# Designing a nanobody against an Acinetobacter DUF4440 protein

The target is a DUF4440 domain-containing protein from Acinetobacter.

Target sequence: MNKELIEQFEQSRFQALLDQDYELFKHLCDPDLTYVHSSGKVDNLNQYFEKLQNNYYEYLKIDYKINKVQIFDELVLVYAHFNAELLIQKQPATLNNLILAVLKRNGDELKLLASQPTPIK

Starting nanobody, numbered sequentially along the chain: QVQLVESGGRLVQTGGSLRLSCAASGDTDSINIMGWFRQAPGKEREFVAAIAWSGGSTYYADSVAGRFTISRDNAKNTVALQMNSLKPEDTAIYYCAANSLSGDDEINNYWGQGTQVTVSS

A model of the two together, with the target as the first chain:
């Protein structure tokens, strides 16, 4: 496990959102995903996937800069700056967040287990 | 609760210029994107231009790109639409619009009263 593999995984999951390949996105997530929104609402995998499938979120542009990575036997912690242009409920919006992403490891295989943002004012 | 007040609509000649302004008041910290829509007689309301409240990204309908410029006054909760090279097709009621975003999850829309722009031949 190295930083380059982690960067490739994160790139793949965001590209899946940009391509609207939501089956791939779901495959890249752990079944026990906890997705925390900046509002404080929490989705599990099925709840977030349904929002994506119903075009509640439509990502148009994502700029994701990894600031720090911590690698453990079972988990990877990714600290990043997330900037996005998107539609929320068919309305233009922008996001500007610091994000902690938690990736579950199975050897060199990764799955998104949790994502938690802090909005940047 | 966001209130929007437009100004600047009037009669102008083809090829002329006009500047519209919109002032936001109330809970302006929640504004994510602000912009302009227009409605010509017998037509549906259509998007014109928008600007992100932070970061300053701008968006334009194809019909106005290169002729119209949206800007934000940093010291005031105000957006402006500079309209150049005006055509009779630009005749419409112009509505200021804003959306508010609670986290990345809930979006609400606010509209001004509209201001009439008439472009004579």
């Amino acid at each position: 496990m190295n930083k380059e593999l982690i960067e490739q995984f994160e790139q793949s999951r965001f590209q899946a959102l940009l391509d609207q390949d939501y089956e791939l996105f779901k495959h890249l997530c752990d079944p026990d995903l906890t997705y925390v929104h900046s509002s404080g609402k929490v989705d599990n995998l099925n709840q977030y996937f349904e929002k994506l499938q119903n075009n509640y979120y439509e990502y148009l542009k994502i700029d994701y800069k990894i600031n720090k990575v911590q690698i453990f036997d079972e988990l990877v912690l990714v600290y990043a700056h997330f900037n996005a242009e998107l539609l929320i409920q068919k309305q233009p919006a922008t996001l500007n967040n610091l994000i902690l992403a938690v990736l579950k490891r199975n050897g060199d295989e990764l799955k998104l287990l949790a994502s938690q943002p802090t909005p940047i004012k | 609760q966001v209130q929007l007040v437009e100004s600047g609509g009037r009669l102008v000649q083809t090829g002329g210029s006009l500047r519209l302004s919109c002032a936001a008041s109330g809970d302006t910290d929640s504004i994510n994107i602000m912009g302009w829509f227009r409605q010509a007689p017998g037509k549906e309301r259509e998007f014109v231009a928008a600007i992100a409240w932070s970061g300053g990204s701008t968006y334009y309908a194809d019909s106005v790109a290169g002729r119209f410029t949206i800007s934000r006054d940093n010291a005031k909760n105000t957006v402006a639409l500079q309209m150049n090279s005006l055509k009779p097709e630009d005749t419409a009621i112009y509505y200021c619009a804003a959306n508010s975003l609670s986290g990345d999850d809930e979006i609400n829309n606010y509209w001004g009263q509209g201001t009439q722009v008439t472009v004579s031949s």

All structures and binding effects described here are computed, and none has been tested experimentally.

## 1. N109A

N109 lies in the binder's CDR3, with unknown contacts because the starting design has no reliable pose. Could N109A cost the binder some of its grip?

Prediction: No, the grip tightens, and this variant becomes the parent sequence. A109 only grazes target Q91, which does not explain the gain.

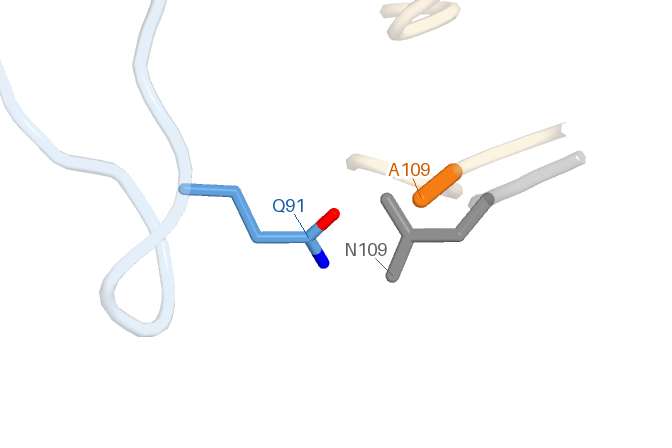
N109A beside target Q91, with the old side chain gray, the new one orange and target residues blue. The close-ups each come from a single predicted structure, whose polar contacts are dashed; the discussion ignores those that don't recur across predictions.

## 2. S54F/N99R

S54 in CDR2 hydrogen-bonds to target N96, and N99 in CDR3 to the backbone of target P92. Is S54F/N99R a stronger or weaker binder than the parent sequence?

Prediction: A much weaker one, with no dependable pose. Either larger side chain may fit poorly, but their effects cannot be separated.

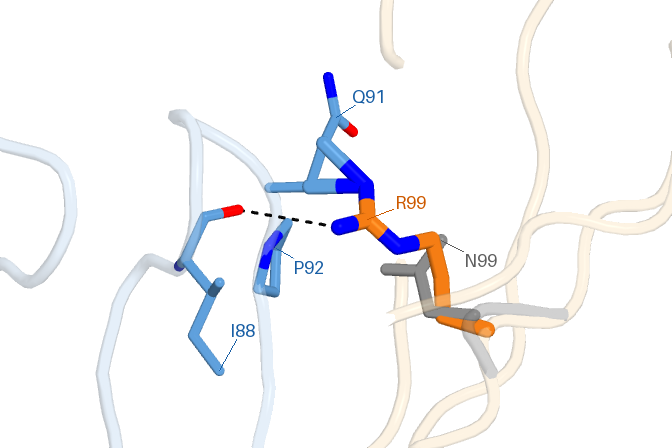
N99R with target I88, Q91 and P92.

## 3. D104I/A109S

In CDR3, D104 packs against target H37 and L95, hydrogen-bonds to H37, and bonds through its backbone to target Y57. Binder A109 grazes target Q91. Is binding enhanced by D104I/A109S?

Prediction: No, it is greatly diminished, and the binder cannot be reliably placed. Isoleucine's inability to hydrogen-bond through its side chain is a plausible cause, though A109S may contribute.

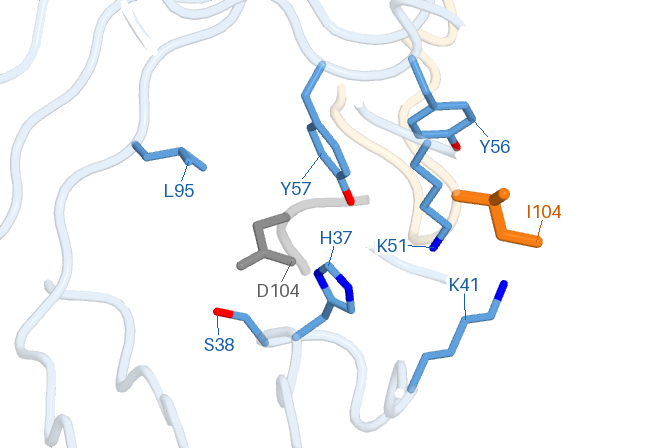
D104I overlaid on the parent pose, near target H37, Y57 and L95.

## 4. L101T

L101 in CDR3 rests against target I88. Does L101T improve complementarity at the interface?

Prediction: No, binding worsens sharply and the pose becomes uncertain. In this parent sequence, the loop may depend on leucine's longer hydrophobic reach.

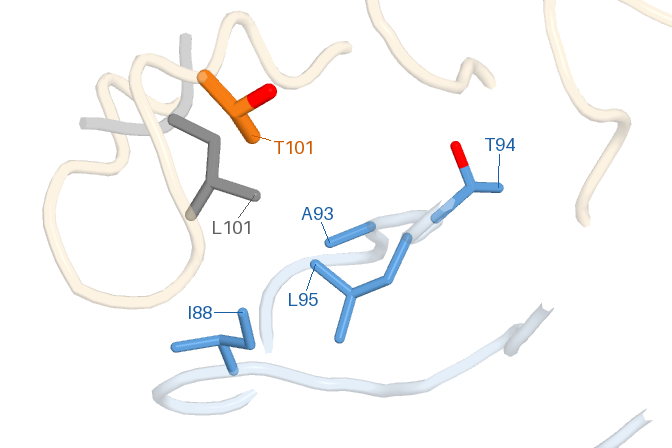
L101T with target I88, A93, T94 and L95.

## 5. I33V

I33 in CDR1 lightly brushes target P92. Could I33V loosen the binder's grip?

Prediction: Yes, the grip loosens. V33 packs against target P92 and A93, but binder N32 loses its packing with A93, and binder Y59 its hydrogen bond to target E85. Those losses may outweigh the local gain.

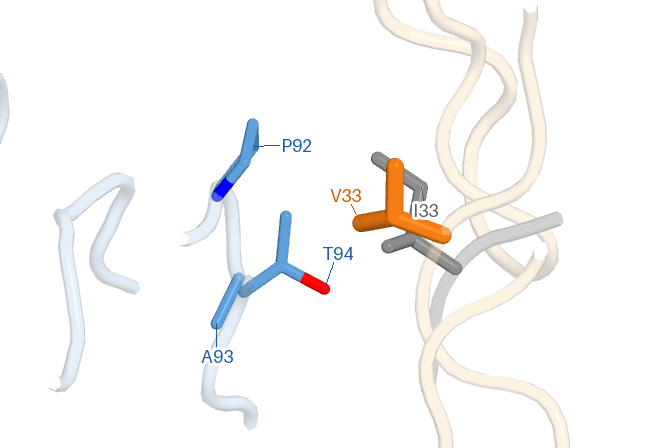
I33V with target P92, A93 and T94.

## 6. S102G

S102 in CDR3 makes only glancing contact with target S39. Which better describes S102G: a stronger binder or a weaker one?

Prediction: A weaker one. G102 keeps the same glancing contact, so the cost may instead come from added loop flexibility.

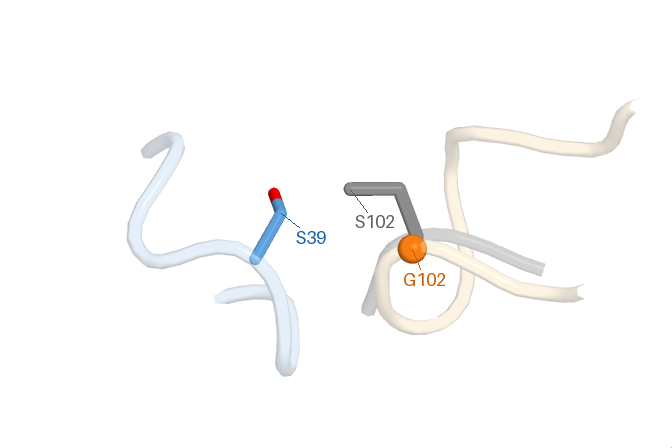
S102G beside target S39.

## 7. A52F/G103N

A52 in CDR2 just reaches target T94, while G103 in CDR3 skims target S38 and S39. Does A52F/G103N enhance binding?

Prediction: No, binding drops steeply, leaving no trustworthy pose. Phenylalanine may be too bulky for alanine's space, although neither mutation is tested alone.

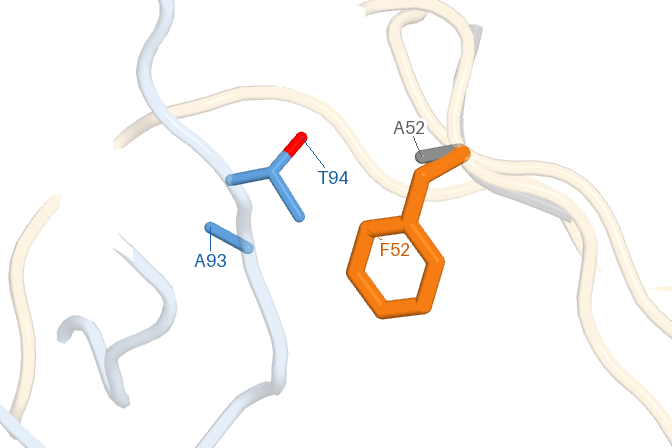
A52F overlaid on the parent pose, with target A93 and T94.

## 8. Y59N/D105P

Y59 in CDR2 packs against and hydrogen-bonds to target E85. D105 in CDR3 leans on target H37 and hydrogen-bonds to target S39 and, through its own backbone, target Y56. Does Y59N/D105P improve the fit?

Prediction: No, binding is far worse, without a settled pose. Proline lacks a backbone NH and asparagine lacks tyrosine's reach, so either could disrupt these bonds.

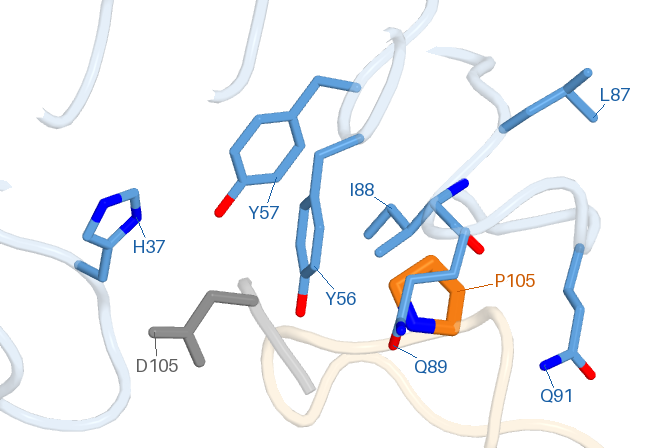
D105P overlaid on the parent pose, with target residues including H37, Y56 and Y57.

## 9. N99Y/N108L

In CDR3, N99 bonds to the backbone of target P92, and N108 brushes target Q91. Could N99Y/N108L cost the binder some grip?

Prediction: Yes, a great deal. No convincing pose emerges, so contacts cannot show which mutation is responsible.

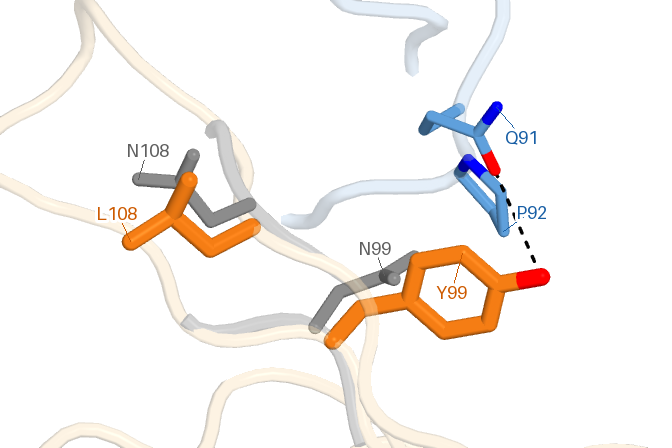
N99Y/N108L with target Q91 and P92.

## 10. N99F/I107V

Binder N99 bonds to target P92's backbone, while I107, also in CDR3, packs against target I88, Q89 and Q91. Is N99F/I107V a stronger or weaker binder than the parent sequence?

Prediction: A stronger binder, and the new parent sequence. F99 lies against target Q91 and P92, and V107 against target I88 and Q91. Binder D105 gains salt bridges to target K41 and K51, and binder I33 packs against target A93. Together these gains seem to outweigh lost packing by binder N32 on target A93 and binder L101 on target I88.

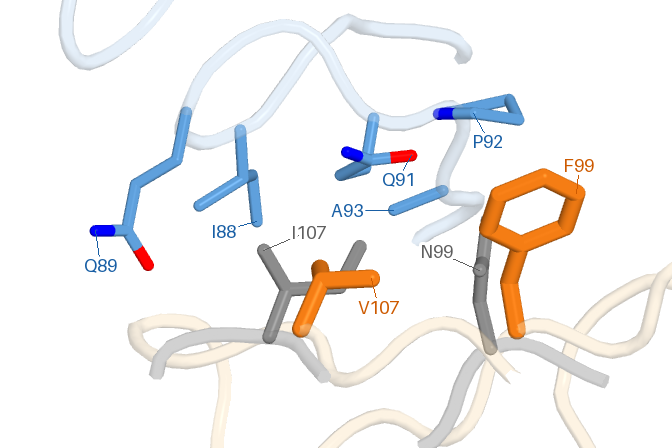
N99F/I107V with target I88, Q89, Q91, P92 and A93.

## 11. L101I/D104Y

Binder L101 now only skims target I88 and A93 to L95. Binder D104 hydrogen-bonds with target H37, S38 and Y57 and packs against H37 and L95. Is binding enhanced by L101I/D104Y?

Prediction: No, it is severely diminished, with no clear pose. Tyrosine may crowd the polar site, though L101I could share the blame.

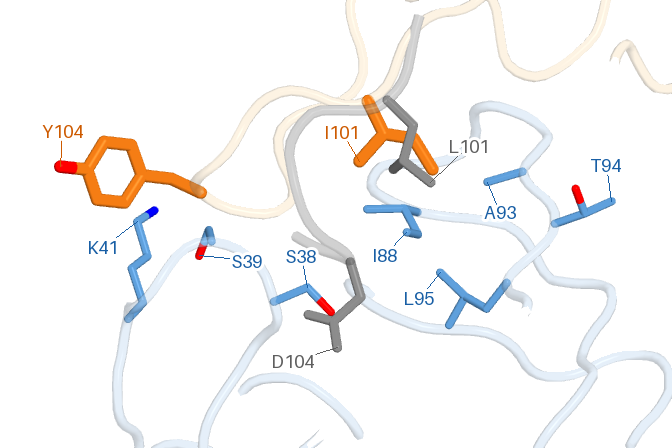
L101I/D104Y overlaid on the parent pose, with target residues including S38, S39, I88 and L95.

## 12. L101N/D104N

Binder L101 again starts loosely against target A93 and its neighbors, with binder D104 bonded around target H37. Does L101N/D104N improve complementarity?

Prediction: No, binding worsens. N101 packs against target A93 and bonds to target T94's backbone, while N104 keeps similar contacts. Despite gains elsewhere, binder N32 loses its bond to that backbone, and binder Y59 and F99 lose packing with target E85 and Q91, respectively. These losses, or the missing negative charge, may explain the decline.

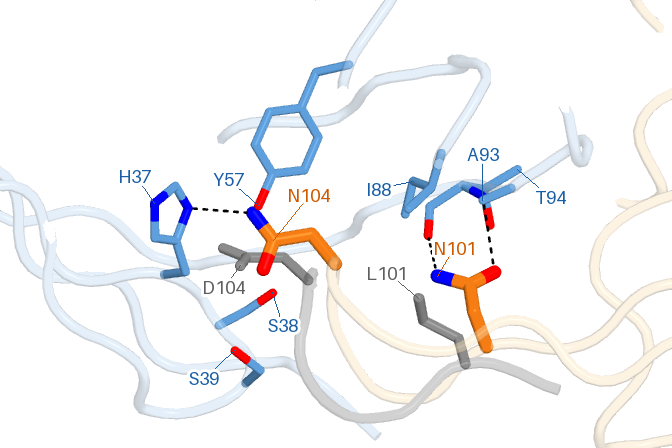
L101N/D104N with target residues including H37, Y57, A93 and T94.

## 13. G55S/L101T

G55 in CDR2 has no lasting target contact, and binder L101 skims target I88 and A93 to L95. Could G55S/L101T weaken the grip?

Prediction: Yes, greatly. S55 finds no steady partner and T101 merely brushes target A93, suggesting that neither hydroxyl is positioned to help here.

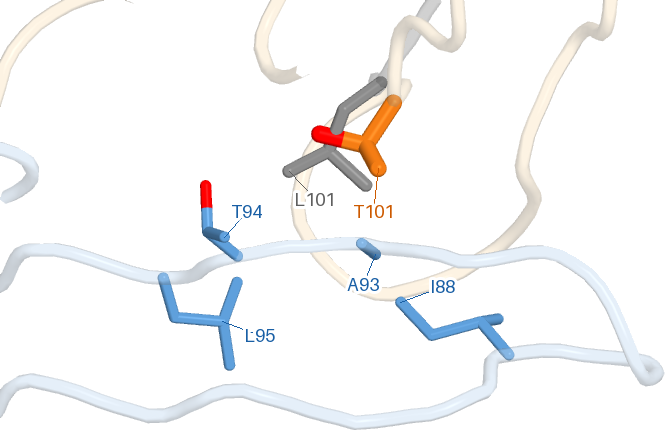
L101T with target I88, A93, T94 and L95.

## 14. N32T

N32 in CDR1 hydrogen-bonds to the backbone of target T94. Does N32T make a stronger binder or a weaker one?

Prediction: A much weaker one, lacking a reliable pose. The shorter, branched threonine probably cannot reproduce asparagine's bonding geometry.

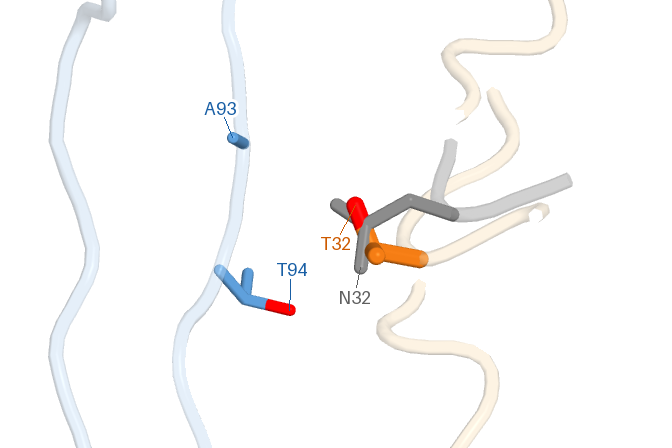
N32T with target A93 and T94.

## 15. L101T/G103N

Binder L101 sits loosely against target I88 and A93 to L95, and binder G103 grazes target S38 and S39. Is binding enhanced by L101T/G103N?

Prediction: Yes, it is enhanced, and both mutations join the parent sequence. T101 packs against target A93 and T94 and bonds to T94's backbone, while N103 packs against target S38 and S39. Binder S57 gains hydrogen bonds to target K61 and E85, and binder N32 trades its bond to T94 for packing. Binder D105 loses its salt bridge to target K41 and its bond to target Y56.

L101T hurts this same parent when paired with G55S, so N103 may help shape the loop to suit threonine.

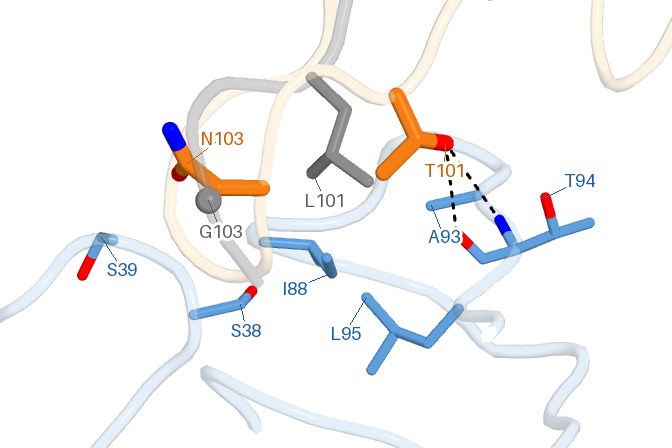
L101T/G103N with target residues including S38, S39, A93 and T94.

## 16. W53I/G55S

Neither W53 nor G55 in CDR2 consistently touches the target. Does W53I/G55S improve complementarity?

Prediction: Yes, binding improves, and both mutations carry forward. S55 hydrogen-bonds to target E85, while I53 has no steady partner. Binder D104 gains packing with target Y57 and loses a bond to target S39's backbone. Serine's hydroxyl plausibly suits the glutamate, but removing tryptophan may also matter.

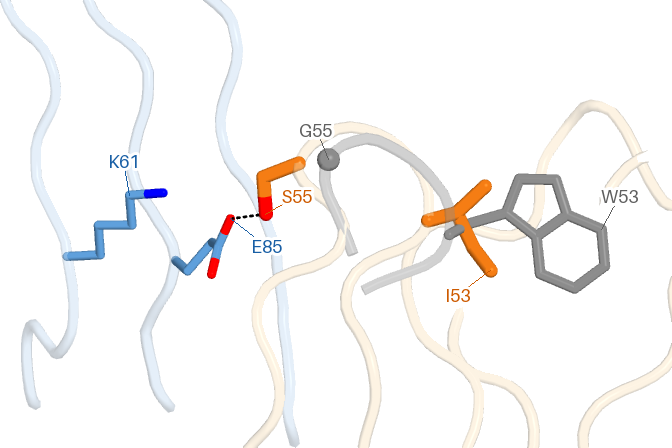
W53I/G55S with target K61 and E85.

## 17. S55N/N103L

Binder S55 bonds to target E85, and binder N103 rests against target S38 and S39. Could S55N/N103L cost some grip?

Prediction: Yes, the grip loosens drastically and the pose is unresolved. Leucine may suit the polar serines poorly, or N55 may be misaligned with the glutamate.

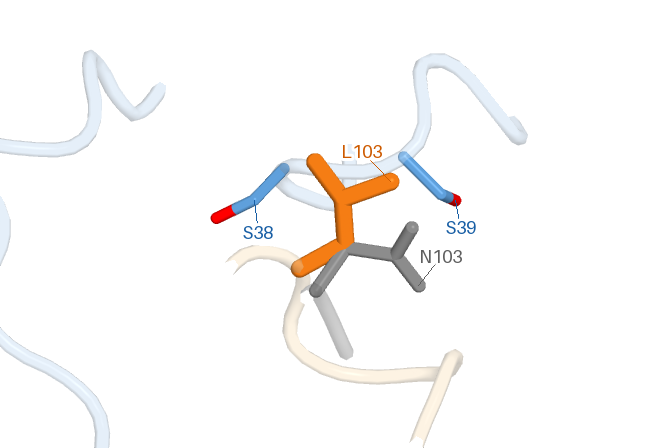
N103L with target S38 and S39.

## 18. S57R

S57 in CDR2 hydrogen-bonds to target K61 and E85. Is S57R a stronger or weaker binder than the parent sequence?

Prediction: A weaker one. R57 packs against K61 but loses the hydrogen bonds, and its positive charge may be unfavorable beside lysine.

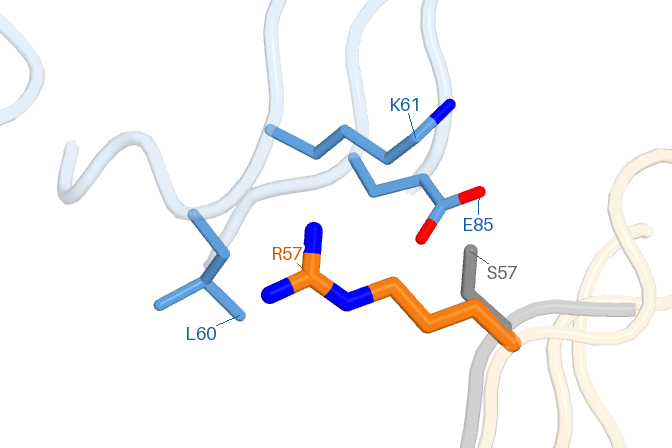
S57R with target L60, K61 and E85.

## The overall best design

Variant 16 carries W53I/G55S/N99F/L101T/G103N/I107V/N109A. Its interface is modeled with confidence, and it is predicted to bind far better than the start.

Final sequence: QVQLVESGGRLVQTGGSLRLSCAASGDTDSINIMGWFRQAPGKEREFVAAIAISSGSTYYADSVAGRFTISRDNAKNTVALQMNSLKPEDTAIYYCAAFSTSNDDEVNAYWGQGTQVTVSS

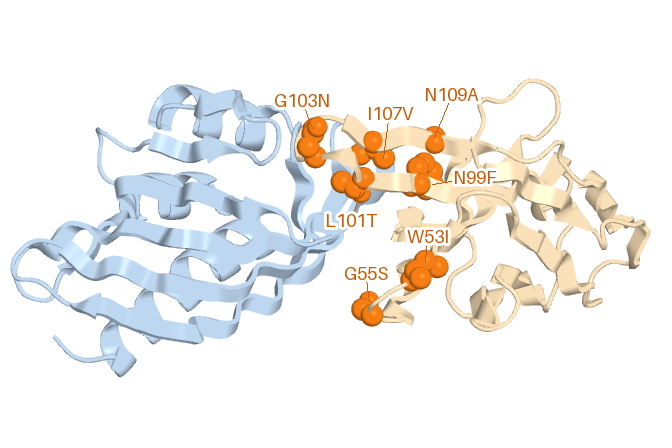
The final complex, with the target pale blue, the binder pale orange and mutated side chains as orange spheres.

## What this target wants from a binder

In CDR3, the predictions favor polar and acidic side chains around target H37 to K41. Binder N103 packs against target S38 and S39, binder D104 hydrogen-bonds with target H37, S38 and Y57, and binder D105 with target S39 and Y56. Hydrophobic packing comes from binder F99 on target P92 and binder V107 on target I88 and Q91.

Along target P92 to T94, the models favor isoleucine at binder position 33 for packing, and asparagine at 32 and threonine at 101 for hydrogen bonds. That threonine is favored only alongside binder N103 among these variants.

In CDR2, the favored side chains carry hydroxyls: S55, S57 and Y59 all bond to target E85, and S57 also to target K61. Alanine is preferred to asparagine at binder position 109, for reasons the contacts leave unclear.

The predictions argue against N32T, I33V, S57R, S102G and L101T alone. Bulky residues at binder positions 52 or 104, leucine at 103 and proline at 105 also look unfavorable, though that evidence comes only from paired mutations.